# Fitting a nanobody to a glyoxalase's mixed surface

An exposed β-sheet can pose an awkward chemical problem. On this glyoxalase from Gammaproteobacteria, greasy side chains lie beside histidines, while nearby loops add tryptophan, methionine and arginine. A binder has to cover the nonpolar patches without burying polar groups that lack a partner.

The target sequence: MREQAENFVMHLLVEDVDAWHRHLSESGLTERFAVRMGDLVDQPWGMREFVLFDPSGVLWHIAQNI

The starting nanobody: QVQLVESGGGSVQAGGSLRLSCAASGTTSSIYMVGWFRQAPGKEREGVAALNIVSGFTYYADSVKGRFTVSLDNAKNTVYLQMNSLKPEDTALYYCAAYRLLNGDRYVGITIAYWGQGTQVTVSA

Predicted starting complex, target first:
């Protein structure tokens, strides 16, 4: 199905995903570094999350249980 | 470019078990997550379970936790949904869906790219 020799996916559970998204959005990270950040989404499996590609190519799911 | 085929549905008495399969073919290297959904007559489609095939993380709806298990057989490009302790309320048409990961100029995130046709599960009292 997939072969991901160099990819890393990290999951971070947080208490307030909206605050995390706001703080990171306001930080200027996407303008100053090679960071790509997605929108907040309510996923059908009961998580509110966004994804973030960091400068090293790691993909983060930053998520809150809802 | 990806095709998903569900199988394993059928009729079973309450308390019974079924295993659904979602077999993927085509450009399967593009698949990031697989989700299971169900829709009962007169109800909205709901998410049941999901598997991130890169990280191995699994997710379950509260109504199925402890009863359903999602797993991957990577050699067969197949995701399974093991359904135990089935209840009449689990009666529905079950679908699998494949998610792609997008990192483009206009969108960063995950999105459903492909759906299966569905397989019927009927649980009688």
């Amino acid at each position: 199905m997939r072969e991901q020799a160099e990819n890393f996916v990290m999951h971070l559970l947080v208490e307030d995903v909206d605050a995390w998204h706001r703080h990171l959005s306001e930080s200027g990270l996407t303008e100053r570094f090679a960071v790509r950040m997605g929108d907040l989404v309510d996923q059908p499996w009961g998580m509110r999350e966004f994804v973030l590609f960091d400068p090293s190519g790691v993909l983060w799911h930053i998520a809150q249980n809802i | 470019q990806v095709q998903l085929v569900e199988s394993g549905g059928g009729s079973v008495q309450a308390g019974g078990s079924l295993r659904l399969s979602c077999a993927a073919s085509g450009t399967t290297s593009s698949i990031y997550m697989v989700g299971w959904f169900r829709q009962a007559p007169g109800k909205e489609r709901e998410g049941v379970a999901a598997l991130n095939i890169v990280s191995g993380f699994t997710y379950y709806a509260d109504s199925v936790k402890g009863r359903f298990t999602v797993s991957l057989d990577n050699a067969k490009n197949t995701v399974y949904l093991q359904m135990n302790s089935l209840k009449p309320e689990d009666t529905a048409l079950y679908y699998c869906a494949a998610y792609r990961l997008l990192n483009g100029d206009r969108y960063v995130g995950i999105t459903i790219a492909y759906w299966g046709q569905g397989t019927q599960v009927t649980v009688s009292a």

All structures and outcomes here come from computation, and none has been checked in the lab. Residues are numbered sequentially along each chain, without an antibody scheme, and belong to the nanobody unless assigned to the target. Each round mutates the template, the best design so far, and mutations carry forward only when their variant replaces it.

## CDR3 and the edge of CDR1

Round 1 pairs Arg100Lys with Val108Pro in CDR3, the third binding loop. Arg100 has no steady contact, while Val108 rests against target Arg36, Met37, Gly38 and Phe53. Predicted binding is about the same. Proline keeps those neighbors and adds target Val51, but Leu101 leaves target Phe53 and Gly104 loses its backbone hydrogen bond to target Arg36, so gains and losses may cancel.

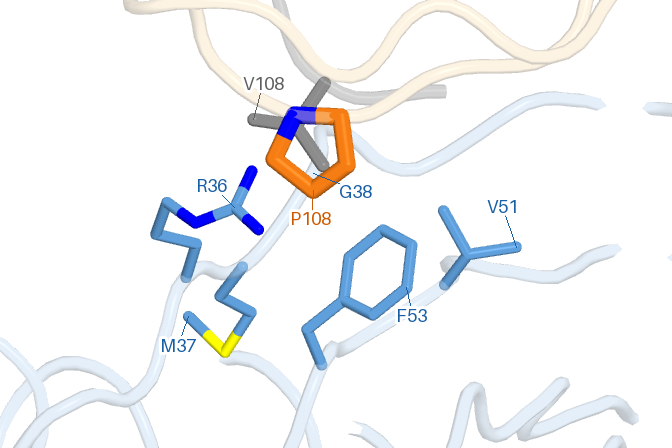
Val108Pro, with the old side chain gray, the new one orange, and target Arg36, Met37, Gly38, Val51 and Phe53 blue. Dashes in these pictures mark polar contacts in a single prediction; the text goes by what most predictions agree on, which may be fewer bonds.

Round 2 tries Thr28Trp and Ser30Glu. Thr28 grazes target Met1 and Arg2, and Ser30 has no lasting partner. The variant is predicted to bind about as tightly as the template. Neither new side chain engages the target, and a few contacts with its first two residues slip away.

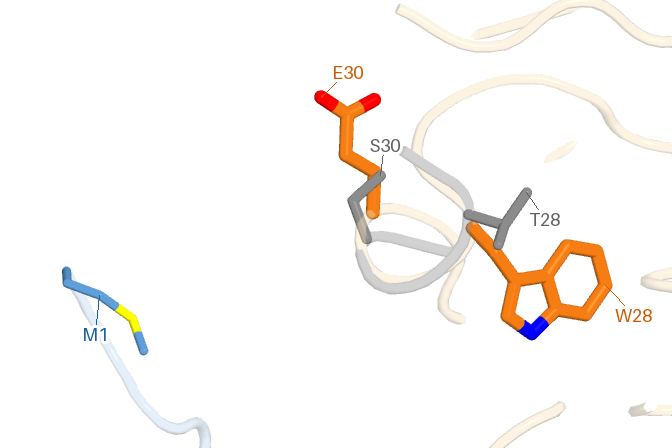
Thr28Trp and Ser30Glu, shown with target Met1.

## Across the target's sheet

Round 3 combines Phe57Leu and Leu101Met. Phe57 lies against target His11, and Leu101 against target Phe53 and Leu59. This design is predicted to bind more weakly. It has no reliable placement on the target, so its contacts are unknown, though losing either the flat ring or the branched leucine could loosen the fit.

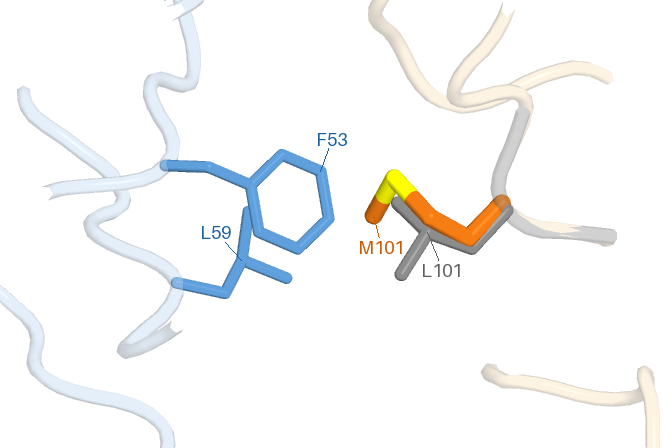
Leu101Met with target Phe53 and Leu59.

In round 4, Ile31Asn and Phe57Ile replace residues touching target Met1 and His11, respectively. Predicted binding is far weaker, with no dependable bound structure. Asparagine may suit the greasy methionine poorly, and position 57 again loses its ring.

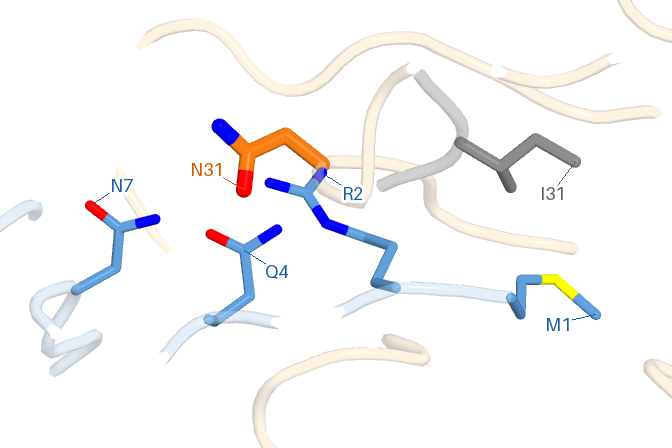
Ile31Asn laid onto the template's pose, with target Met1, Arg2, Gln4 and Asn7.

Round 5 brings Tyr32Ile and Gly109Tyr. Tyr32 sits against target Leu59 and His61 and hydrogen-bonds to that histidine, while Gly109 brushes target Val51. The pair is predicted to bind more weakly, and its position is uncertain. Isoleucine cannot supply the hydrogen bond, and a tyrosine at 109 may crowd the loop.

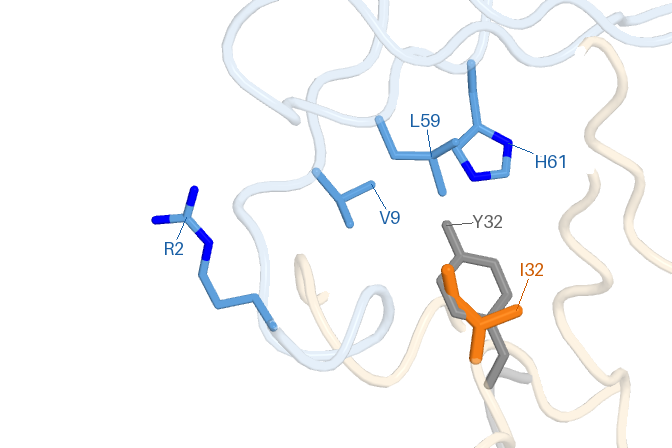
Tyr32Ile with target Arg2, Val9, Leu59 and His61.

Round 6 changes the same tyrosine with Tyr32Trp and the unengaged Ser30 with Ser30Arg. Weaker binding is predicted. No clear arrangement emerges, but both replacements at 32 are consistent with a preference for tyrosine's size and hydroxyl.

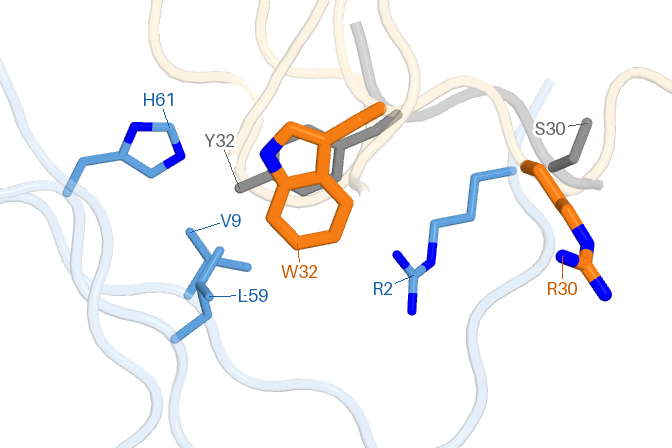
Tyr32Trp and Ser30Arg with target Arg2, Val9, Leu59 and His61.

## Target Trp45 and the histidines

Round 7 introduces Arg106Gly and Ile110Met. Arg106 has no regular partner, and Ile110 leans on target Trp45. The variant is predicted to bind more tightly and becomes the template. Met110 now meets target His61, while Gly106 stays unengaged. Flexible methionine may reach across the sheet better, although removing the arginine could also contribute.

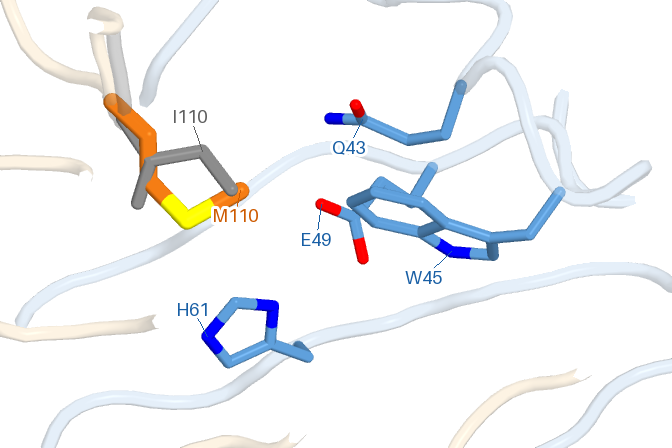
Ile110Met with target Gln43, Trp45, Glu49 and His61.

Round 8 makes Met33Leu and Asn52Ile. Met33 touches target Trp45, while Asn52 only skims target Val9, His11 and His61. Tighter binding is predicted, and both mutations enter the template. Leu33 keeps the tryptophan contact, Ile52 settles against target His61, and Asp105 gains a salt bridge to target Arg36. These changes seem to outweigh a cost: Val54 and Ser55 leave target Val9, and Ser55 loses its hydrogen bond to target His11.

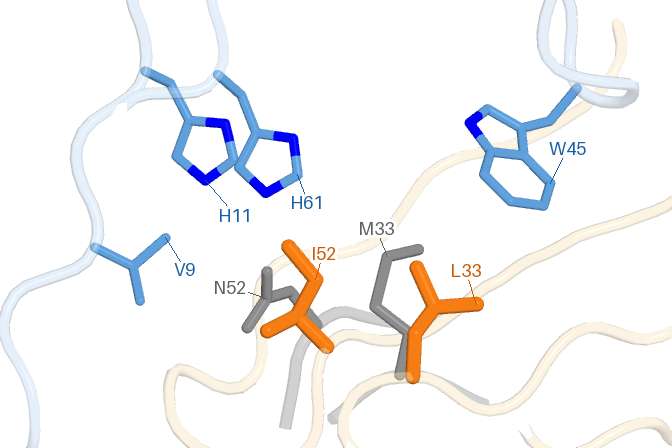
Asn52Ile and Met33Leu with target Val9, His11, Trp45 and His61.

Round 9 tests Phe57His, at the ring beside target His11, and Tyr107Gly, at a residue with no steady contact. Predicted binding hardly moves, so the template stays. His57 still meets target His11, suggesting that one flat ring can stand in for another. Gly107 grazes target Arg36, and Asp105 loses its salt bridge.

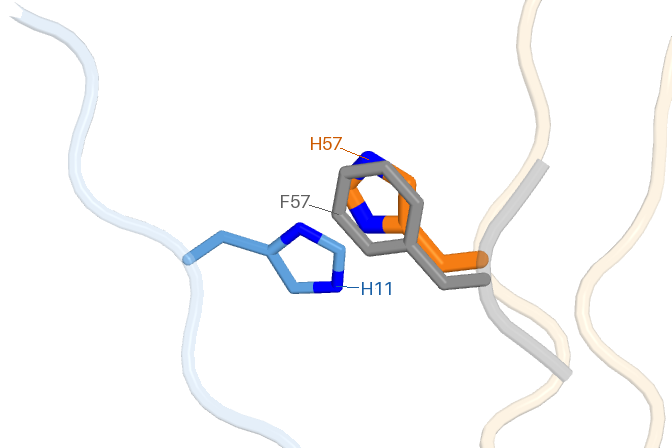
Phe57His with target His11.

Round 10 couples Phe57His with the reversion Ile52Asn, replacing residues that rest on target His11 and His61, respectively. This combination is predicted to bind more tightly and takes over as the template. His57 holds the ring's contact and Asn52 touches only lightly, but Val54 and Ser55 regain target Val9, and Ser55 again hydrogen-bonds to target His11. Asparagine may let CDR2 sit better. Round 8's gain may therefore owe more to Leu33, though no variant isolates it.

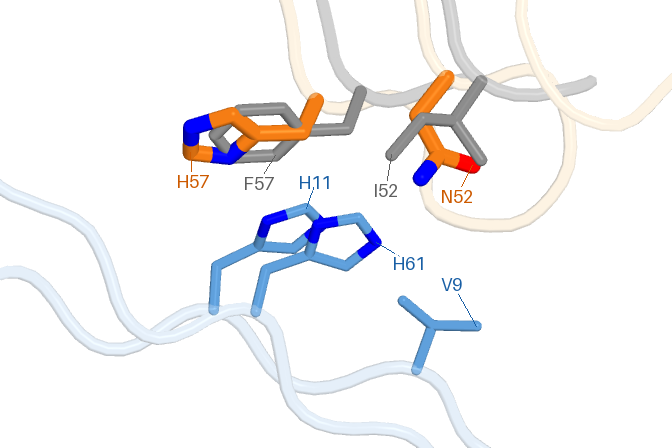
Ile52Asn and Phe57His with target Val9, His11 and His61.

## The patches at target Phe53 and Val9

Round 11 applies Leu102Asp and Asn103Pro. Leu102 just reaches target Phe53, and Asn103 lies against that ring and target Arg36. The design is predicted to bind far more weakly and cannot be placed with confidence. A charge beside the nonpolar ring may be costly, or proline may distort CDR3.

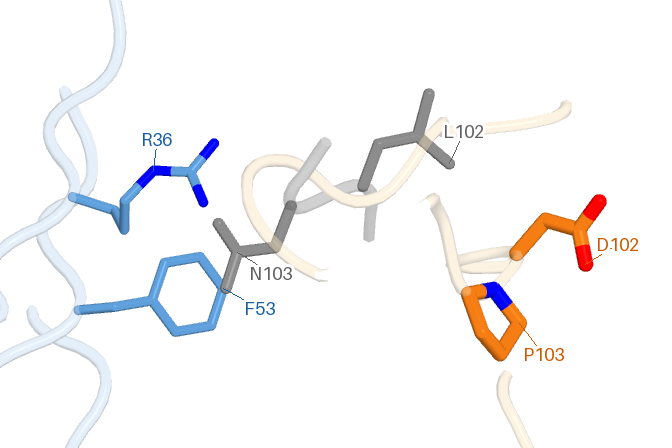
Asn103Pro and Leu102Asp laid onto the template's pose, with target Arg36 and Phe53.

In round 12, Asn52Arg replaces a light contact with target Val9, His11 and His61, and Val54Gly removes a side chain covering target Val9. Predicted binding weakens sharply, leaving no trustworthy structure. Arginine could be too bulky here, while glycine gives up nonpolar surface and may loosen the loop.

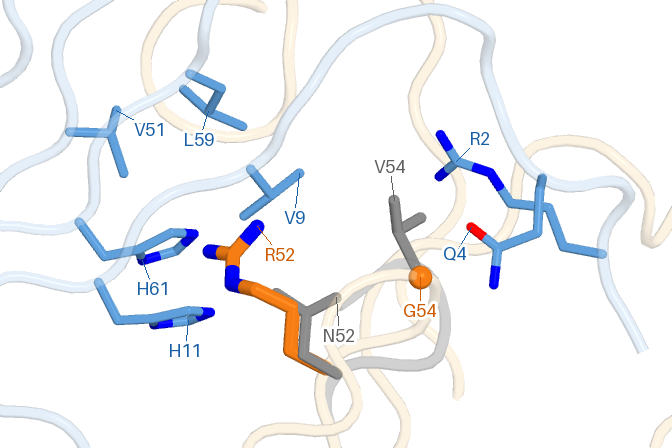
Val54Gly and Asn52Arg overlaid on the template's pose, with target residues including Val9, His11 and His61.

Round 13 joins Ser30Gly, at a position without steady contacts, to Asn103Asp, beside target Arg36 and Phe53. Much weaker binding is predicted, with the geometry unresolved. Aspartate might seem a natural partner for arginine, but stripping water from it near a phenyl ring could cost more than it returns. The glycine may also matter.

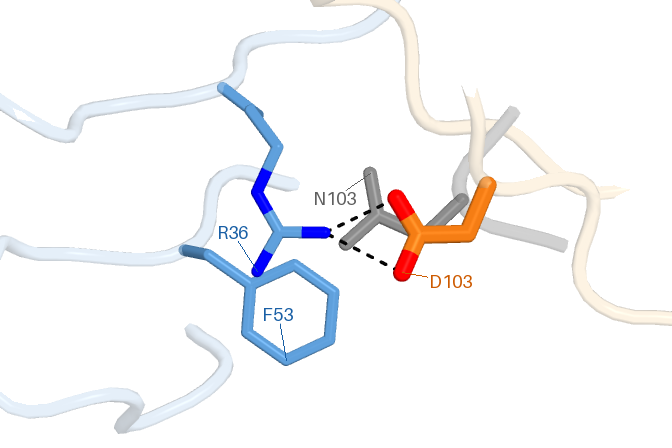
Asn103Asp with target Arg36 and Phe53.

## Around target Met1 and Trp45

Round 14 tries Thr28Pro and Tyr59Arg. Thr28 brushes target Met1, and Tyr59 covers target Trp45 and Met47. The variant is predicted to bind far more weakly. Its placement is unclear, but a charged chain may be a poor substitute for a ring on this greasy patch.

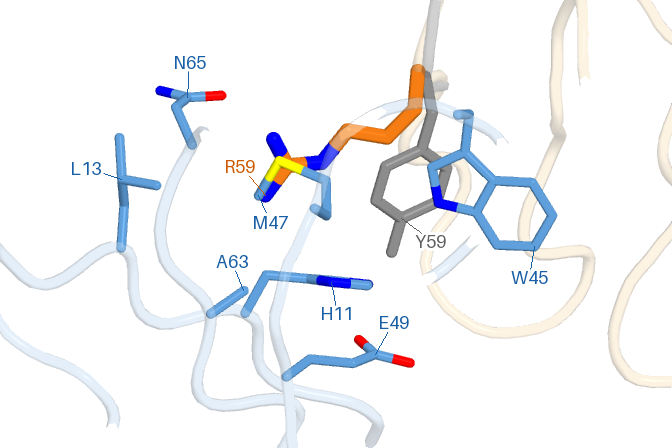
Tyr59Arg laid onto the template's pose, with target residues including His11, Trp45 and Met47.

Round 15 makes Thr28Trp near target Met1, plus Tyr99Phe at a ring touching target Trp45. Predicted binding is much weaker, and no reliable complex results. Trp28 is tolerated in round 2, so suspicion falls on the lost hydroxyl, although the template has changed and the contacts show no role for that group.

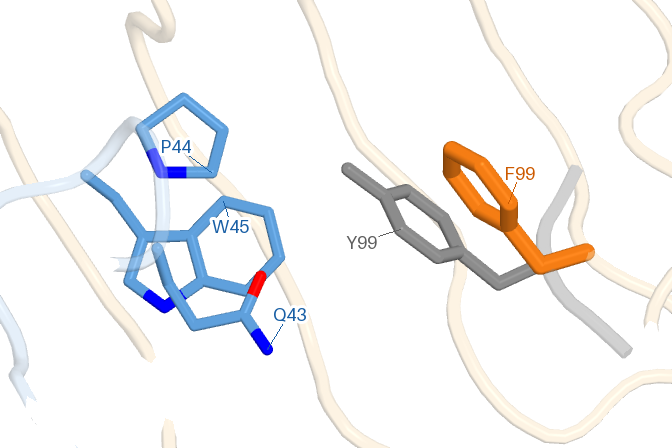
Tyr99Phe overlaid on the template's pose, with target Gln43, Pro44 and Trp45.

Round 16 uses Thr28Tyr and Tyr59Ile, again changing the neighbors of target Met1 and of target Trp45 and Met47. This pair is also predicted to bind far more weakly, without a settled position. Greasiness alone may not replace the tyrosine at 59, though both tests there also alter Thr28.

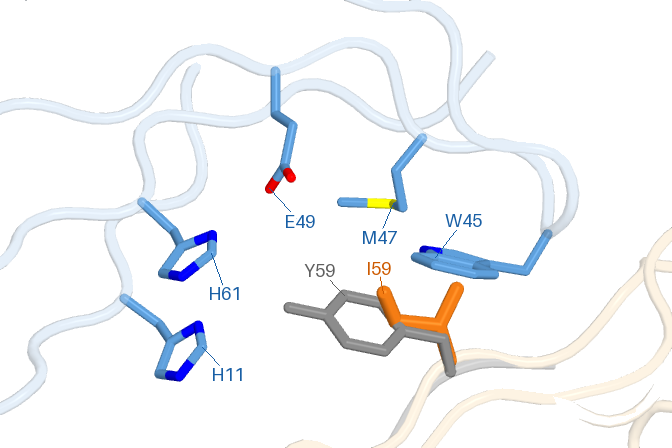
Tyr59Ile laid onto the template's pose, with target residues including Trp45 and Met47.

## CDR3 along the sheet

Round 17 combines Leu33Met and Leu101Tyr. Leu33 contacts target Trp45, and Leu101 nestles against target Phe53 and Leu59. A large loss of binding is predicted, and the new contacts cannot be assigned. Earlier templates accommodate Met33, so crowding by tyrosine is plausible, perhaps compounded by the reversion.

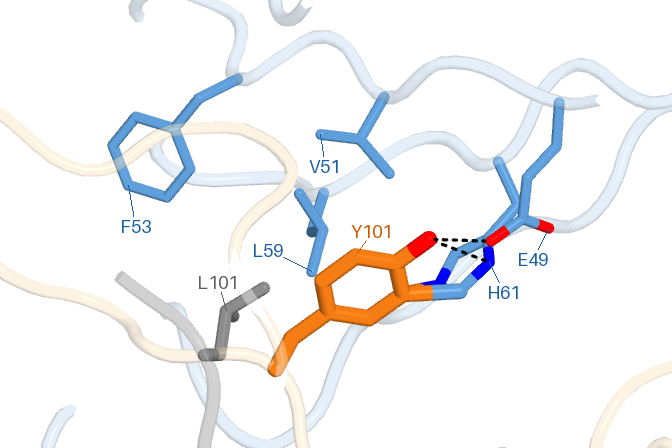
Leu101Tyr with target residues including Val51, Phe53 and Leu59.

Round 18 pairs Asn103Thr, at the contact with target Arg36 and Phe53, and Gly109Val, at the glancing contact with target Val51. The design is predicted to bind much more weakly. Thr103 only skims its neighbors, Val109 finds no steady partner, Leu101 leaves target Phe53, and Asn74 releases target Met1. Branching close to the backbone may reshape CDR3 and shift the whole nanobody.

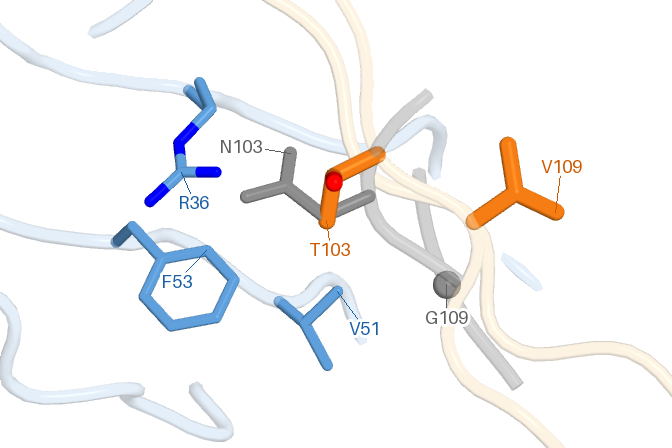
Asn103Thr and Gly109Val with target Arg36, Val51 and Phe53.

## The whole interface

The best design is the round 10 template, carrying Met33Leu, Phe57His, Arg106Gly and Ile110Met. It is predicted to bind far more tightly than the starting nanobody, with a confidently modelled interface.

Its sequence: QVQLVESGGGSVQAGGSLRLSCAASGTTSSIYLVGWFRQAPGKEREGVAALNIVSGHTYYADSVKGRFTVSLDNAKNTVYLQMNSLKPEDTALYYCAAYRLLNGDGYVGMTIAYWGQGTQVTVSA

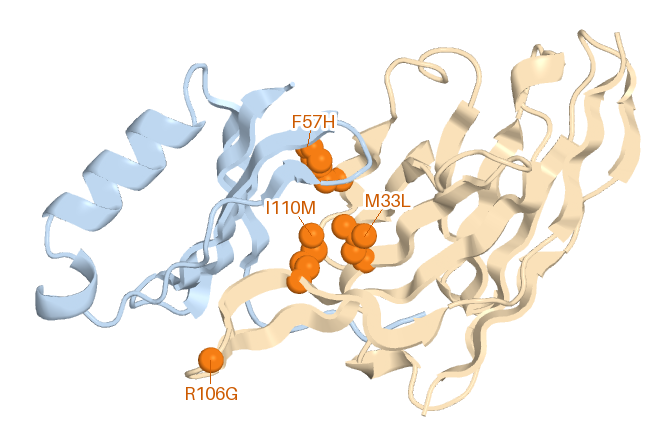
The final complex, with the target pale blue, the nanobody pale orange, and side chains that differ from the start as orange spheres.

The predictions favor a nonpolar and aromatic collar around target Trp45, built from Leu33, Ala50, Tyr59, Tyr99 and a flexible Met110. At the target's histidines they favor rings and hydrogen-bond partners: Tyr32 for target His61, and Ser55 and His57 for target His11, with a modest Asn52 nearby. Aliphatic side chains cover the other greasy spots, with Val54 on target Val9 and Leu101 and Val108 on target Phe53. Target Arg36 is met by neutral Asn103, the Gly104 backbone and acidic Asp105, while Ile53 and framework residues cradle target Met1.

Because mutations come in pairs, the cautions are inferences. The predictions favor keeping the tyrosines at 32, 59 and 99 and a ring at 57, and avoiding extra bulk at 101 and 109, new charges at 52, 102 and 103, and proline or threonine in place of Asn103.